The target was a helix-turn-helix transcriptional regulator from Brucella, and the site was a largely helical patch in the C-terminal half of its chain. The binder was a nanobody.

Target sequence: MAAKQARSSDRHSSKLYLHEWLKKKQLTAEGLAEKLNTSKSVVSKLANGRQQYTQDWLERISFVFNCDPVALLRDPDCESADEILKKLDKDARERALKVLKALT

Starting nanobody: EVQLVESGGGVVQPGGSLRLSCAASGSISRRRIMAWYRQAPGKQRELVALILTSGGTDSADSVKGRFTISRVNAKDTVYLQMNSLRPEDTALYYCYMRQYRGYTPTNYWGQGTLVTVSS

The two are predicted to dock like this:
């Protein structure tokens, strides 16, 4: 419902990018549910935000995806700063690091 | 680095019990999952049970109700209590740890401890 903003966890929680992660890992919601020993309904509710994710859910899902639990809270197609820096030559990396440090 | 040392394997009759231990040492993160896997001859290694950072647990359907994973928080030791053992539980049992430092997990495996269930 449009009034779901009253649920405190939805307002205090980052978006779970579960749909995007499933696509990246070429895994269906049913396939993930089997690996998590849970139902497709639970996985769908987590993906849609109809069920709150918990730290335990993030750890369980990230275990299947072989990633840090926090990575699930970012779009998997958005490269991390570390990944972007590794692709840069030495001069470009130094310039990018200066920009990043200035923002802190 | 992390080292994992399993113990407690052996030969038991069907219906018997064993308790496996896995002691972790080295540079251990508080953010970690520990687990037991097993591999029977000619089969793929499979997850048996895991324990999350929080202490929450899960186990494979094939061992649910018979096997219990637990952890002693202060000693970085995880146990697998195996009850009502069956011949199909015969396998090499591996301790596993995944820990998190930044966004890249690091995985560690023990050498395995053999469990044989036979009459």
């Amino acid at each position: 419902m449009a009034a779901k903003q009253a649920r405190s966890s939805d307002r205090h929680s980052s978006k779970l990018y579960l749909h995007e992660w499933l696509k990246k890992k070429q895994l269906t919601a049913e396939g993930l549910a089997e690996k998590l020993n849970t139902s497709k309904s639970v996985v769908s509710k987590l993906a849609n935000g109809r069920q709150q994710y918990t730290q335990d859910w993030l750890e369980r899902i990230s275990f299947v995806f072989n990633c840090d639990p926090v990575a699930l809270l970012r779009d998997p197609d958005c490269e991390s700063a570390d990944e972007i820096l590794k692709k840069l030559d030495k001069d470009a990396r130094e310039r990018a690091l200066k920009v990043l440090k200035a923002l802190t | 680095e992390v080292q994992l040392v399993e113990s407690g394997g052996g030969v038991v009759q069907p219906g018997g019990s064993l308790r496996l231990s896995c002691a972790a040492s080295g540079s251990i993160s508080r953010r970690r999952i520990m687990a037991w896997y097993r591999q029977a001859p000619g089969k793929q290694r499979e997850l048996v049970a895991l324990i999350l950072t929080s202490g929450g647990t899960d186990s494979a359907d094939s061992v649910k109700g018979r096997f219990t994973i637990s952890r002693v928080n202060a000693k970085d030791t995880v146990y697998l209590q195996m009850n009502s053992l069956r011949p199909e539980d015969t396998a090499l049992y591996y301790c596993y740890m995944r820990q998190y430092r930044g966004y890249t997990p690091t995985n560690y495996w023990g050498q395995g401890t053999l469990v044989t269930v036979s009459s």

On the target, the site centred on the helical residues D56, E59, R60, S62 and F63, continued through a loop formed by N66, C67 and D68, and reached the next helix at P69 and V70. Numbering is sequential along each chain and follows no antibody scheme. All the structures and effects described here are computational predictions, and none was tested in the laboratory.

The first variant carried Y96->F in the nanobody's CDR3, where the tyrosine rested against target F63. Predicted affinity was essentially unchanged, so the starting design remained the current lead. The phenylalanine met F63 too, suggesting that the ring made this contact and the hydroxyl added little.

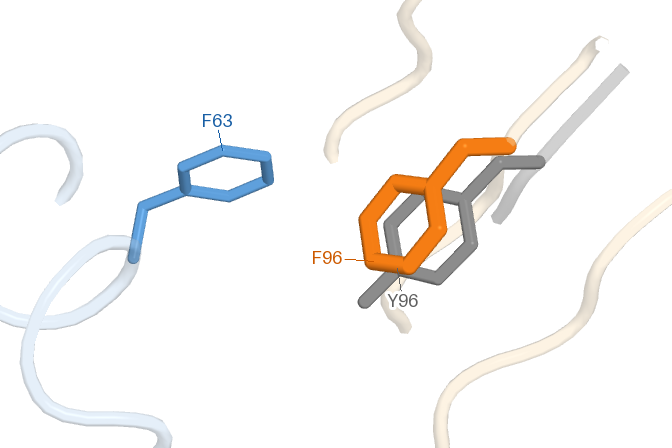
Y96->F beside target F63, with the old side chain in gray, the new one in orange and the target in blue. In every panel, a dashed line is a polar contact in that particular model; some don't hold up in repeat predictions, and the text doesn't count them.

In CDR2, L52->N replaced a leucine that lay against target D56 and R60. The substitution was predicted to weaken binding severely and was dropped. The nanobody could no longer be placed on the target with confidence, so there were no new contacts to interpret. Charged residues also have carbon stretches in their side chains, and leucine probably covered these better than a polar amide could.

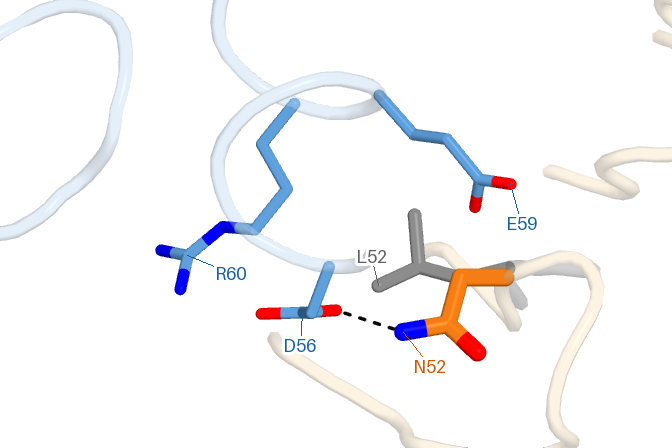
L52->N with target D56, E59 and R60.

Next door, T53->M changed a CDR2 threonine that hydrogen-bonded to target E59 through both its backbone and its side chain. Predicted affinity increased, and this variant became the current lead. Methionine kept the backbone bond and packed against E59 in place of the side-chain bond. Around it, binder S54 gained a contact with target Q55 and a backbone hydrogen bond to E59, and binder T57 gained a backbone bond to target R60. Meanwhile S54 lost its bond to target D56, and binder I33 lost contact with E59. The flexible, nonpolar side chain may have let CDR2 settle more favorably along the helix.

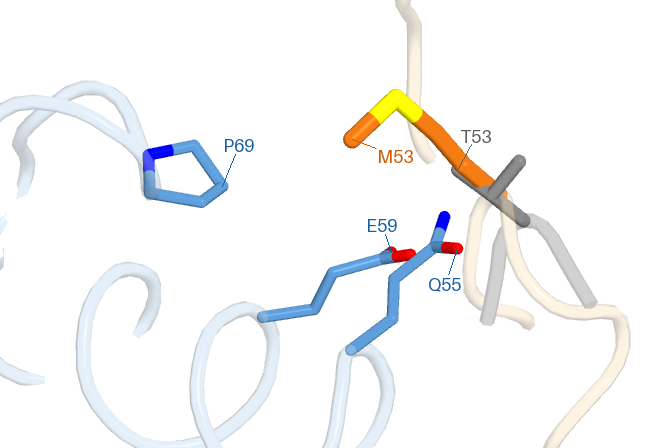
T53->M with target Q55, E59 and P69.

With M53 in place, S54->I altered the CDR2 serine that now touched target Q55 and made a backbone hydrogen bond to E59. Predicted binding stayed about the same, and the serine was retained. Isoleucine preserved both interactions and added packing against E59. A backbone bond does not require a particular side chain, which may explain the tolerance, though the extra packing brought no evident benefit.

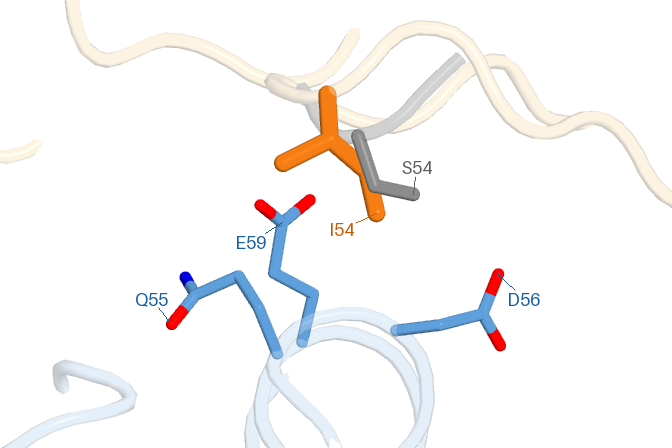
S54->I with target Q55, D56 and E59.

In CDR1, R31->I removed an arginine that formed a salt bridge with target D68. This was predicted to destabilize the complex greatly, and the current lead stood. No reliable arrangement of the two proteins emerged. A short, branched hydrocarbon can neither reach as far as arginine nor complement a carboxylate, so loss of the charge pair was the likeliest cause.

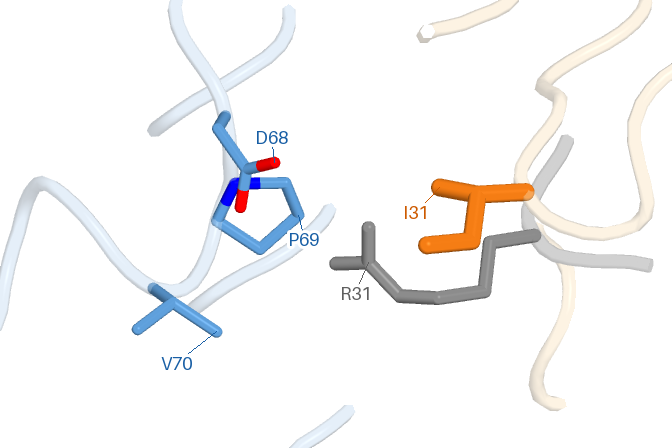
R31->I with target D68, P69 and V70.

Y103->F took the hydroxyl off a CDR3 tyrosine that, in the current lead, lay against target V70 and R74. There was no appreciable change in predicted affinity, and the substitution was not kept. The phenylalanine still touched R74 but met target D82 in place of V70. That easy exchange of partners suggested a ring with no single required position.

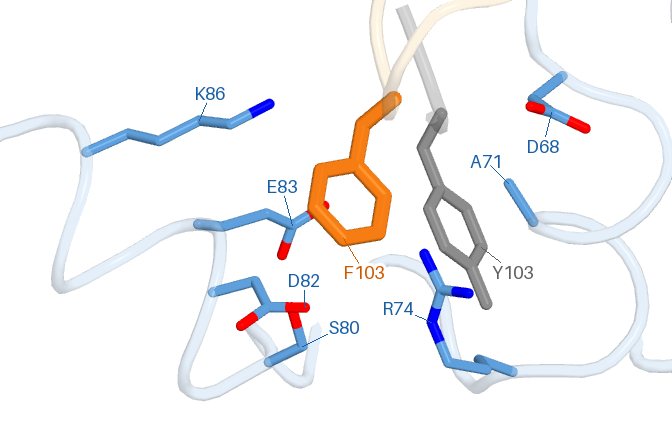
Y103->F with nearby target residues, including A71, R74 and D82.

R98->E reversed a charge in CDR3. The arginine had hydrogen-bonded to the backbone of target S62 and F63 and to N66, while packing against F63 and N66. The predicted stability of the complex was about the same, so arginine stayed. Glutamate only grazed target S62, F63, N66 and C67, but elsewhere binder I33 gained contact with target E59, binder M53 with target P69, and binder S54 bonded to target D56. These gains may have offset the local losses, and a positive charge did not appear essential here.

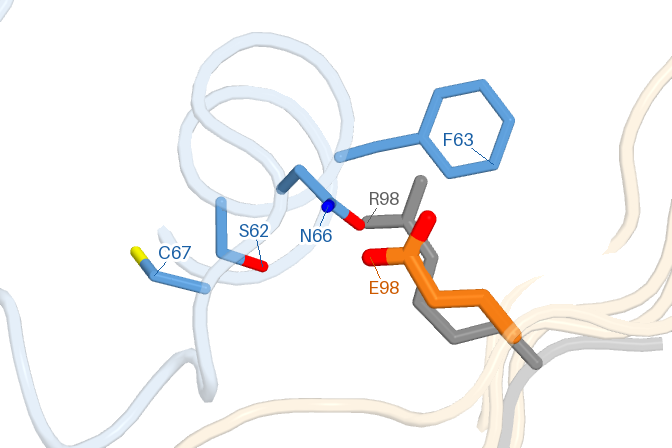
R98->E with target S62, F63, N66 and C67.

Further along CDR3, P105->L replaced a proline that sat against target N66 and C67. It was predicted neither to strengthen nor to weaken binding noticeably, and was set aside. Leucine made only glancing contact with the same residues, which implied that close packing at this spot contributed little.

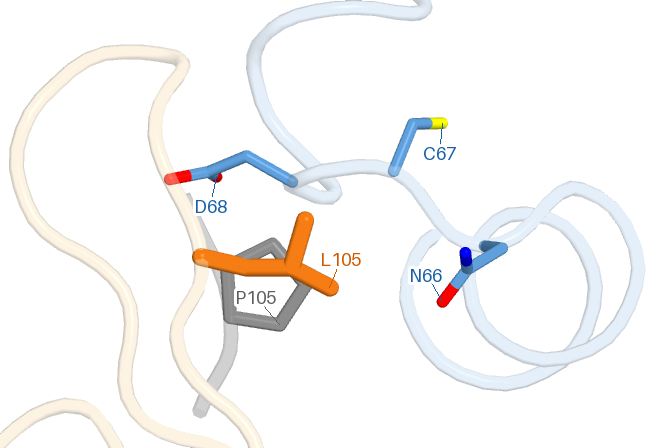
P105->L with target N66, C67 and D68.

M53->F put an aromatic ring in place of the CDR2 methionine, which packed against target E59 and bonded to it through the backbone. Predicted affinity decreased sharply, and methionine was kept. Phenylalanine retained both interactions and also touched target P69, so the contacts alone did not explain the loss. Possibly the space suited a chain longer than threonine only if that chain could bend, as methionine can and a broad ring cannot.

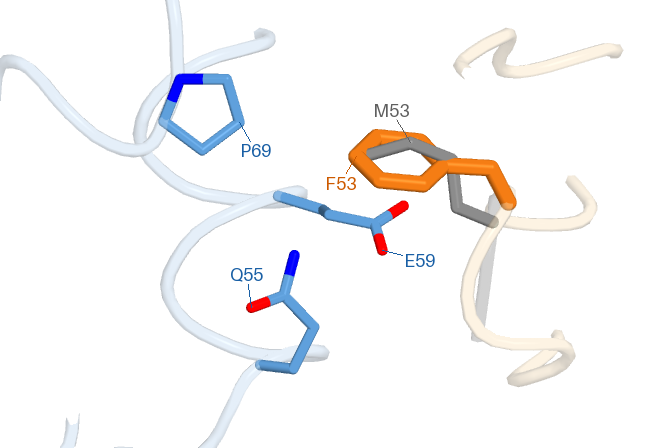
M53->F with target Q55, E59 and P69.

G102->Q added a side chain to a CDR3 glycine that scarcely reached target D68. Predicted binding was much as before, leaving the current lead in place. The glutamine merely brushed target K86, so this position probably lay too far toward the rim for either residue to matter much.

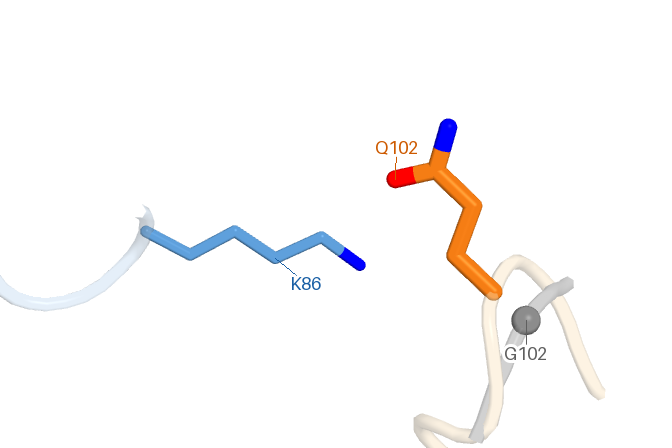
G102->Q with target K86.

In the same loop, Y100->T exchanged a tyrosine that lay over target D68 and P69 for a small, branched residue. The complex was predicted to be strongly destabilized, and the variant was discarded. Its binding geometry was too uncertain to read. Aromatic rings pack well against proline, and threonine was presumably too short to cover that surface.

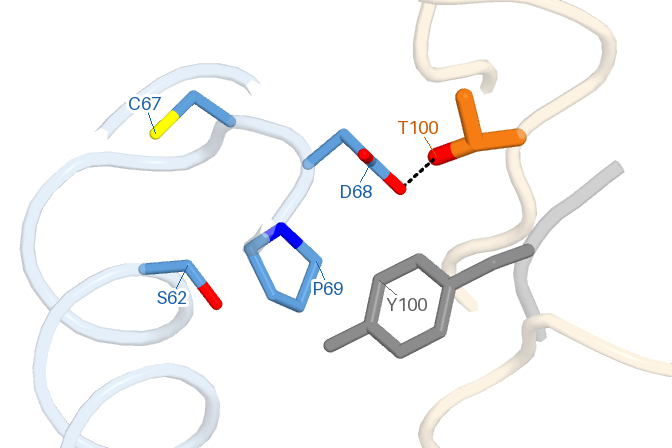
Y100->T with target S62, C67, D68 and P69.

Back in CDR2, L52->H changed the leucine that contacted target D56, E59 and R60 in the current lead. It was predicted to weaken binding and was not adopted. Histidine held on to E59 and R60 but not D56. The backbone bonds from binder M53 to target E59 and from binder T57 to target R60 disappeared, although other contacts formed, including a hydrogen bond from binder S54 to E59. Taken with the asparagine result, this suggested that a nonpolar side chain here helped seat the loop.

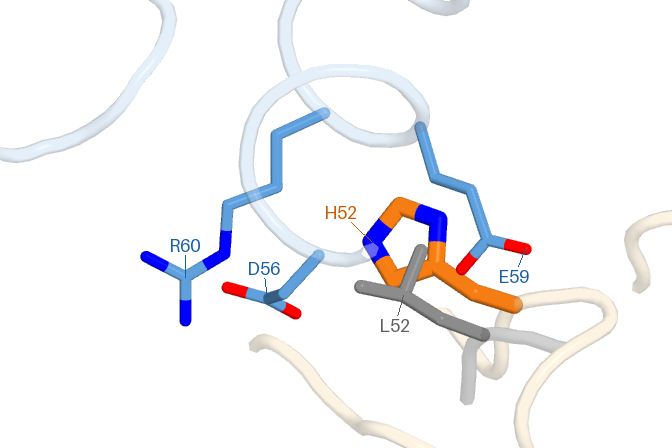
L52->H with target D56, E59 and R60.

L50->G removed the side chain of a CDR2 leucine that packed against target F63. Predicted affinity fell steeply, so the leucine stayed. No trustworthy placement of the nanobody was obtained. Binder L50, I33 and Y96 had formed a hydrophobic seat for the F63 ring, and glycine probably left a hole in it, perhaps also loosening the backbone.

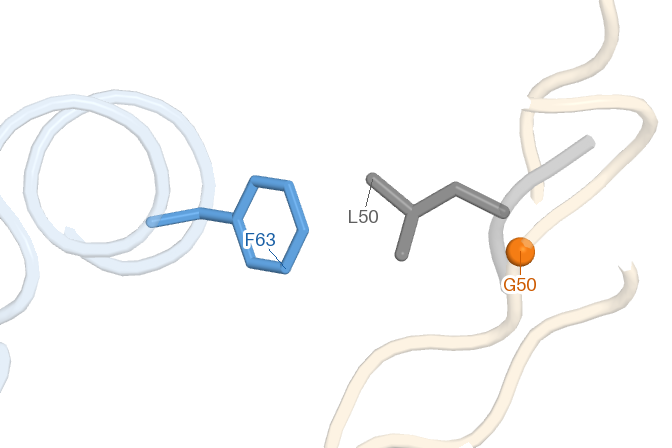
L50->G with target F63.

G56->E placed an acid at a CDR2 glycine that made only faint contact with target D56 and R60. The substitution was predicted to destabilize the complex and was not carried forward. The glutamate pressed against target D56, bringing like charges together, and binder T57 lost its backbone bond to target R60. New contacts elsewhere, including a hydrogen bond from binder N107 to target N66, apparently did not compensate. Either the charge or the added bulk could have been responsible.

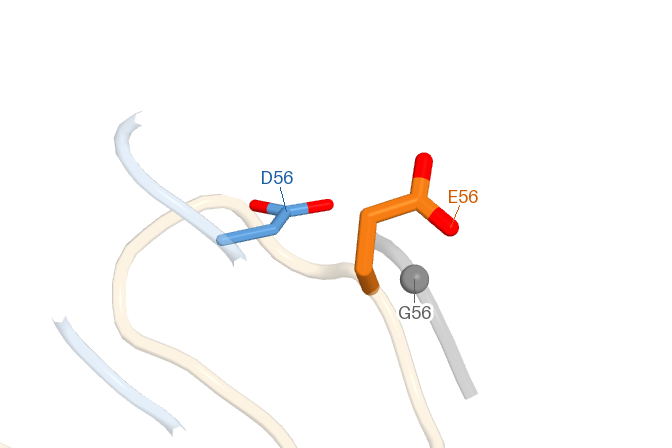
Binder G56->E with target D56.

G56->R gave the opposite charge to the same glycine, at the fringe of target D56 and R60. Predicted affinity decreased, and the current lead was unchanged. Arginine formed a salt bridge with target D56 but also came close to the positive R60, and the backbone bond from binder T57 was lost again. Matching the nearest charge was evidently not enough.

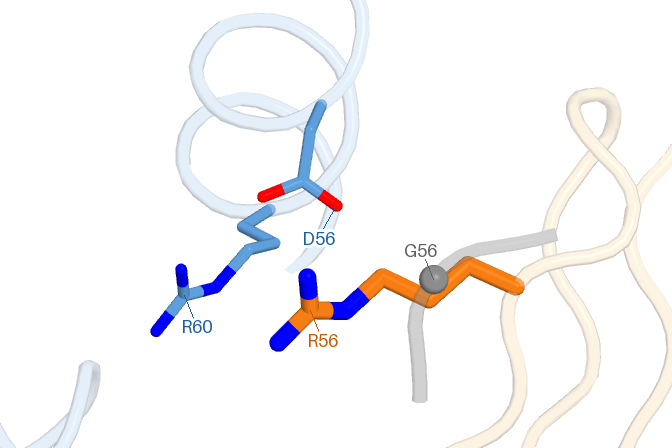
Binder G56->R with target D56 and R60.

G56->K put a slimmer positive side chain on that glycine beside target D56 and R60. It was predicted to weaken binding, so glycine remained. Lysine made the salt bridge to D56 without a close approach of like charges, yet binder T57 lost its backbone bond to target R60, and binder S54 lost its backbone bond to target E59. All three substitutions had broken the T57 bond and parted S54 from target Q55. The simplest inference was that a long side chain here displaced the loop whatever its charge.

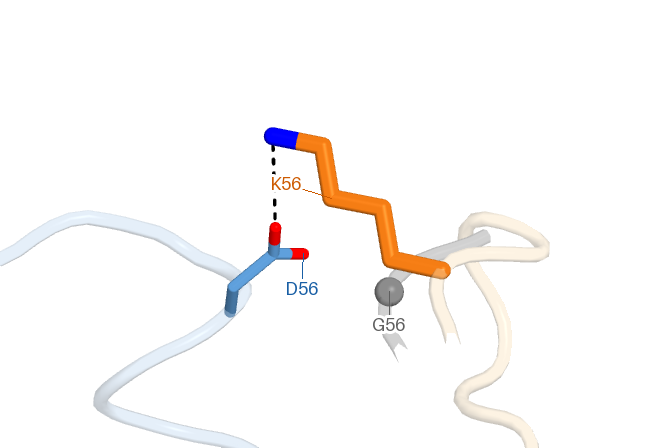
Binder G56->K with target D56.

R98->Q put a neutral amide in place of the CDR3 arginine that bonded to the backbone of target S62 and F63 and to N66. This was predicted to strengthen binding, and the variant became the current lead. Glutamine gave up the S62 bond but kept the hydrogen bonds and packing with F63 and N66. Binder A35 and framework Y37 now reached target F63, and binder I33 regained target E59, while binder S54 left target Q55. Glutamine may have let the nanobody close around F63 because it is smaller than arginine yet, unlike glutamate, can still donate a hydrogen bond to a backbone carbonyl.

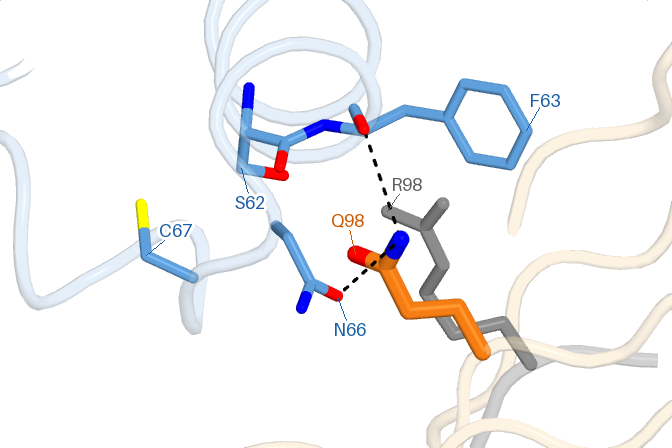
R98->Q with target S62, F63, N66 and C67.

The best design overall was therefore T53->M/R98->Q. It was predicted to bind far more strongly than the starting nanobody, although confidence in its modelled interface was only moderate.

Final nanobody: EVQLVESGGGVVQPGGSLRLSCAASGSISRRRIMAWYRQAPGKQRELVALILMSGGTDSADSVKGRFTISRVNAKDTVYLQMNSLRPEDTALYYCYMQQYRGYTPTNYWGQGTLVTVSS

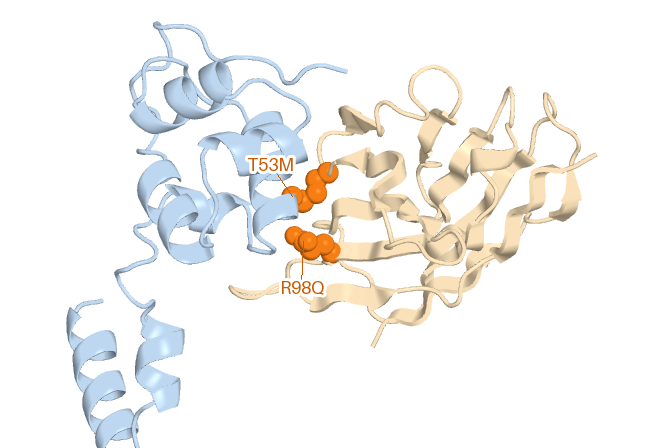
The final complex, with the target in pale blue, the nanobody in pale orange and the side chains of T53->M/R98->Q as orange spheres.

For this target, the predictions favored a binder that enclosed F63 in nonpolar and aromatic side chains, here L50 together with I33, A35, Y37, L47 and a ring at position 96. Along target D56, E59 and R60, they favored a CDR2 held by backbone hydrogen bonds, with leucine at 52, flexible methionine at 53 and glycine at 56. Binder D58 also paired with target R60, though it was never varied. Around the target's loop, they favored binder R31 to pair with D68, an aromatic Y100 to cover P69, and a neutral amide at 98 to bond to N66 and the F63 backbone. Binder positions 54, 102, 103 and 105 tolerated the substitutions tried. The changes predicted to weaken binding, and so best avoided, were a polar residue at 52, a bulky ring at 53, a long side chain of either charge at 56, and loss of the side chains of R31, L50 or Y100.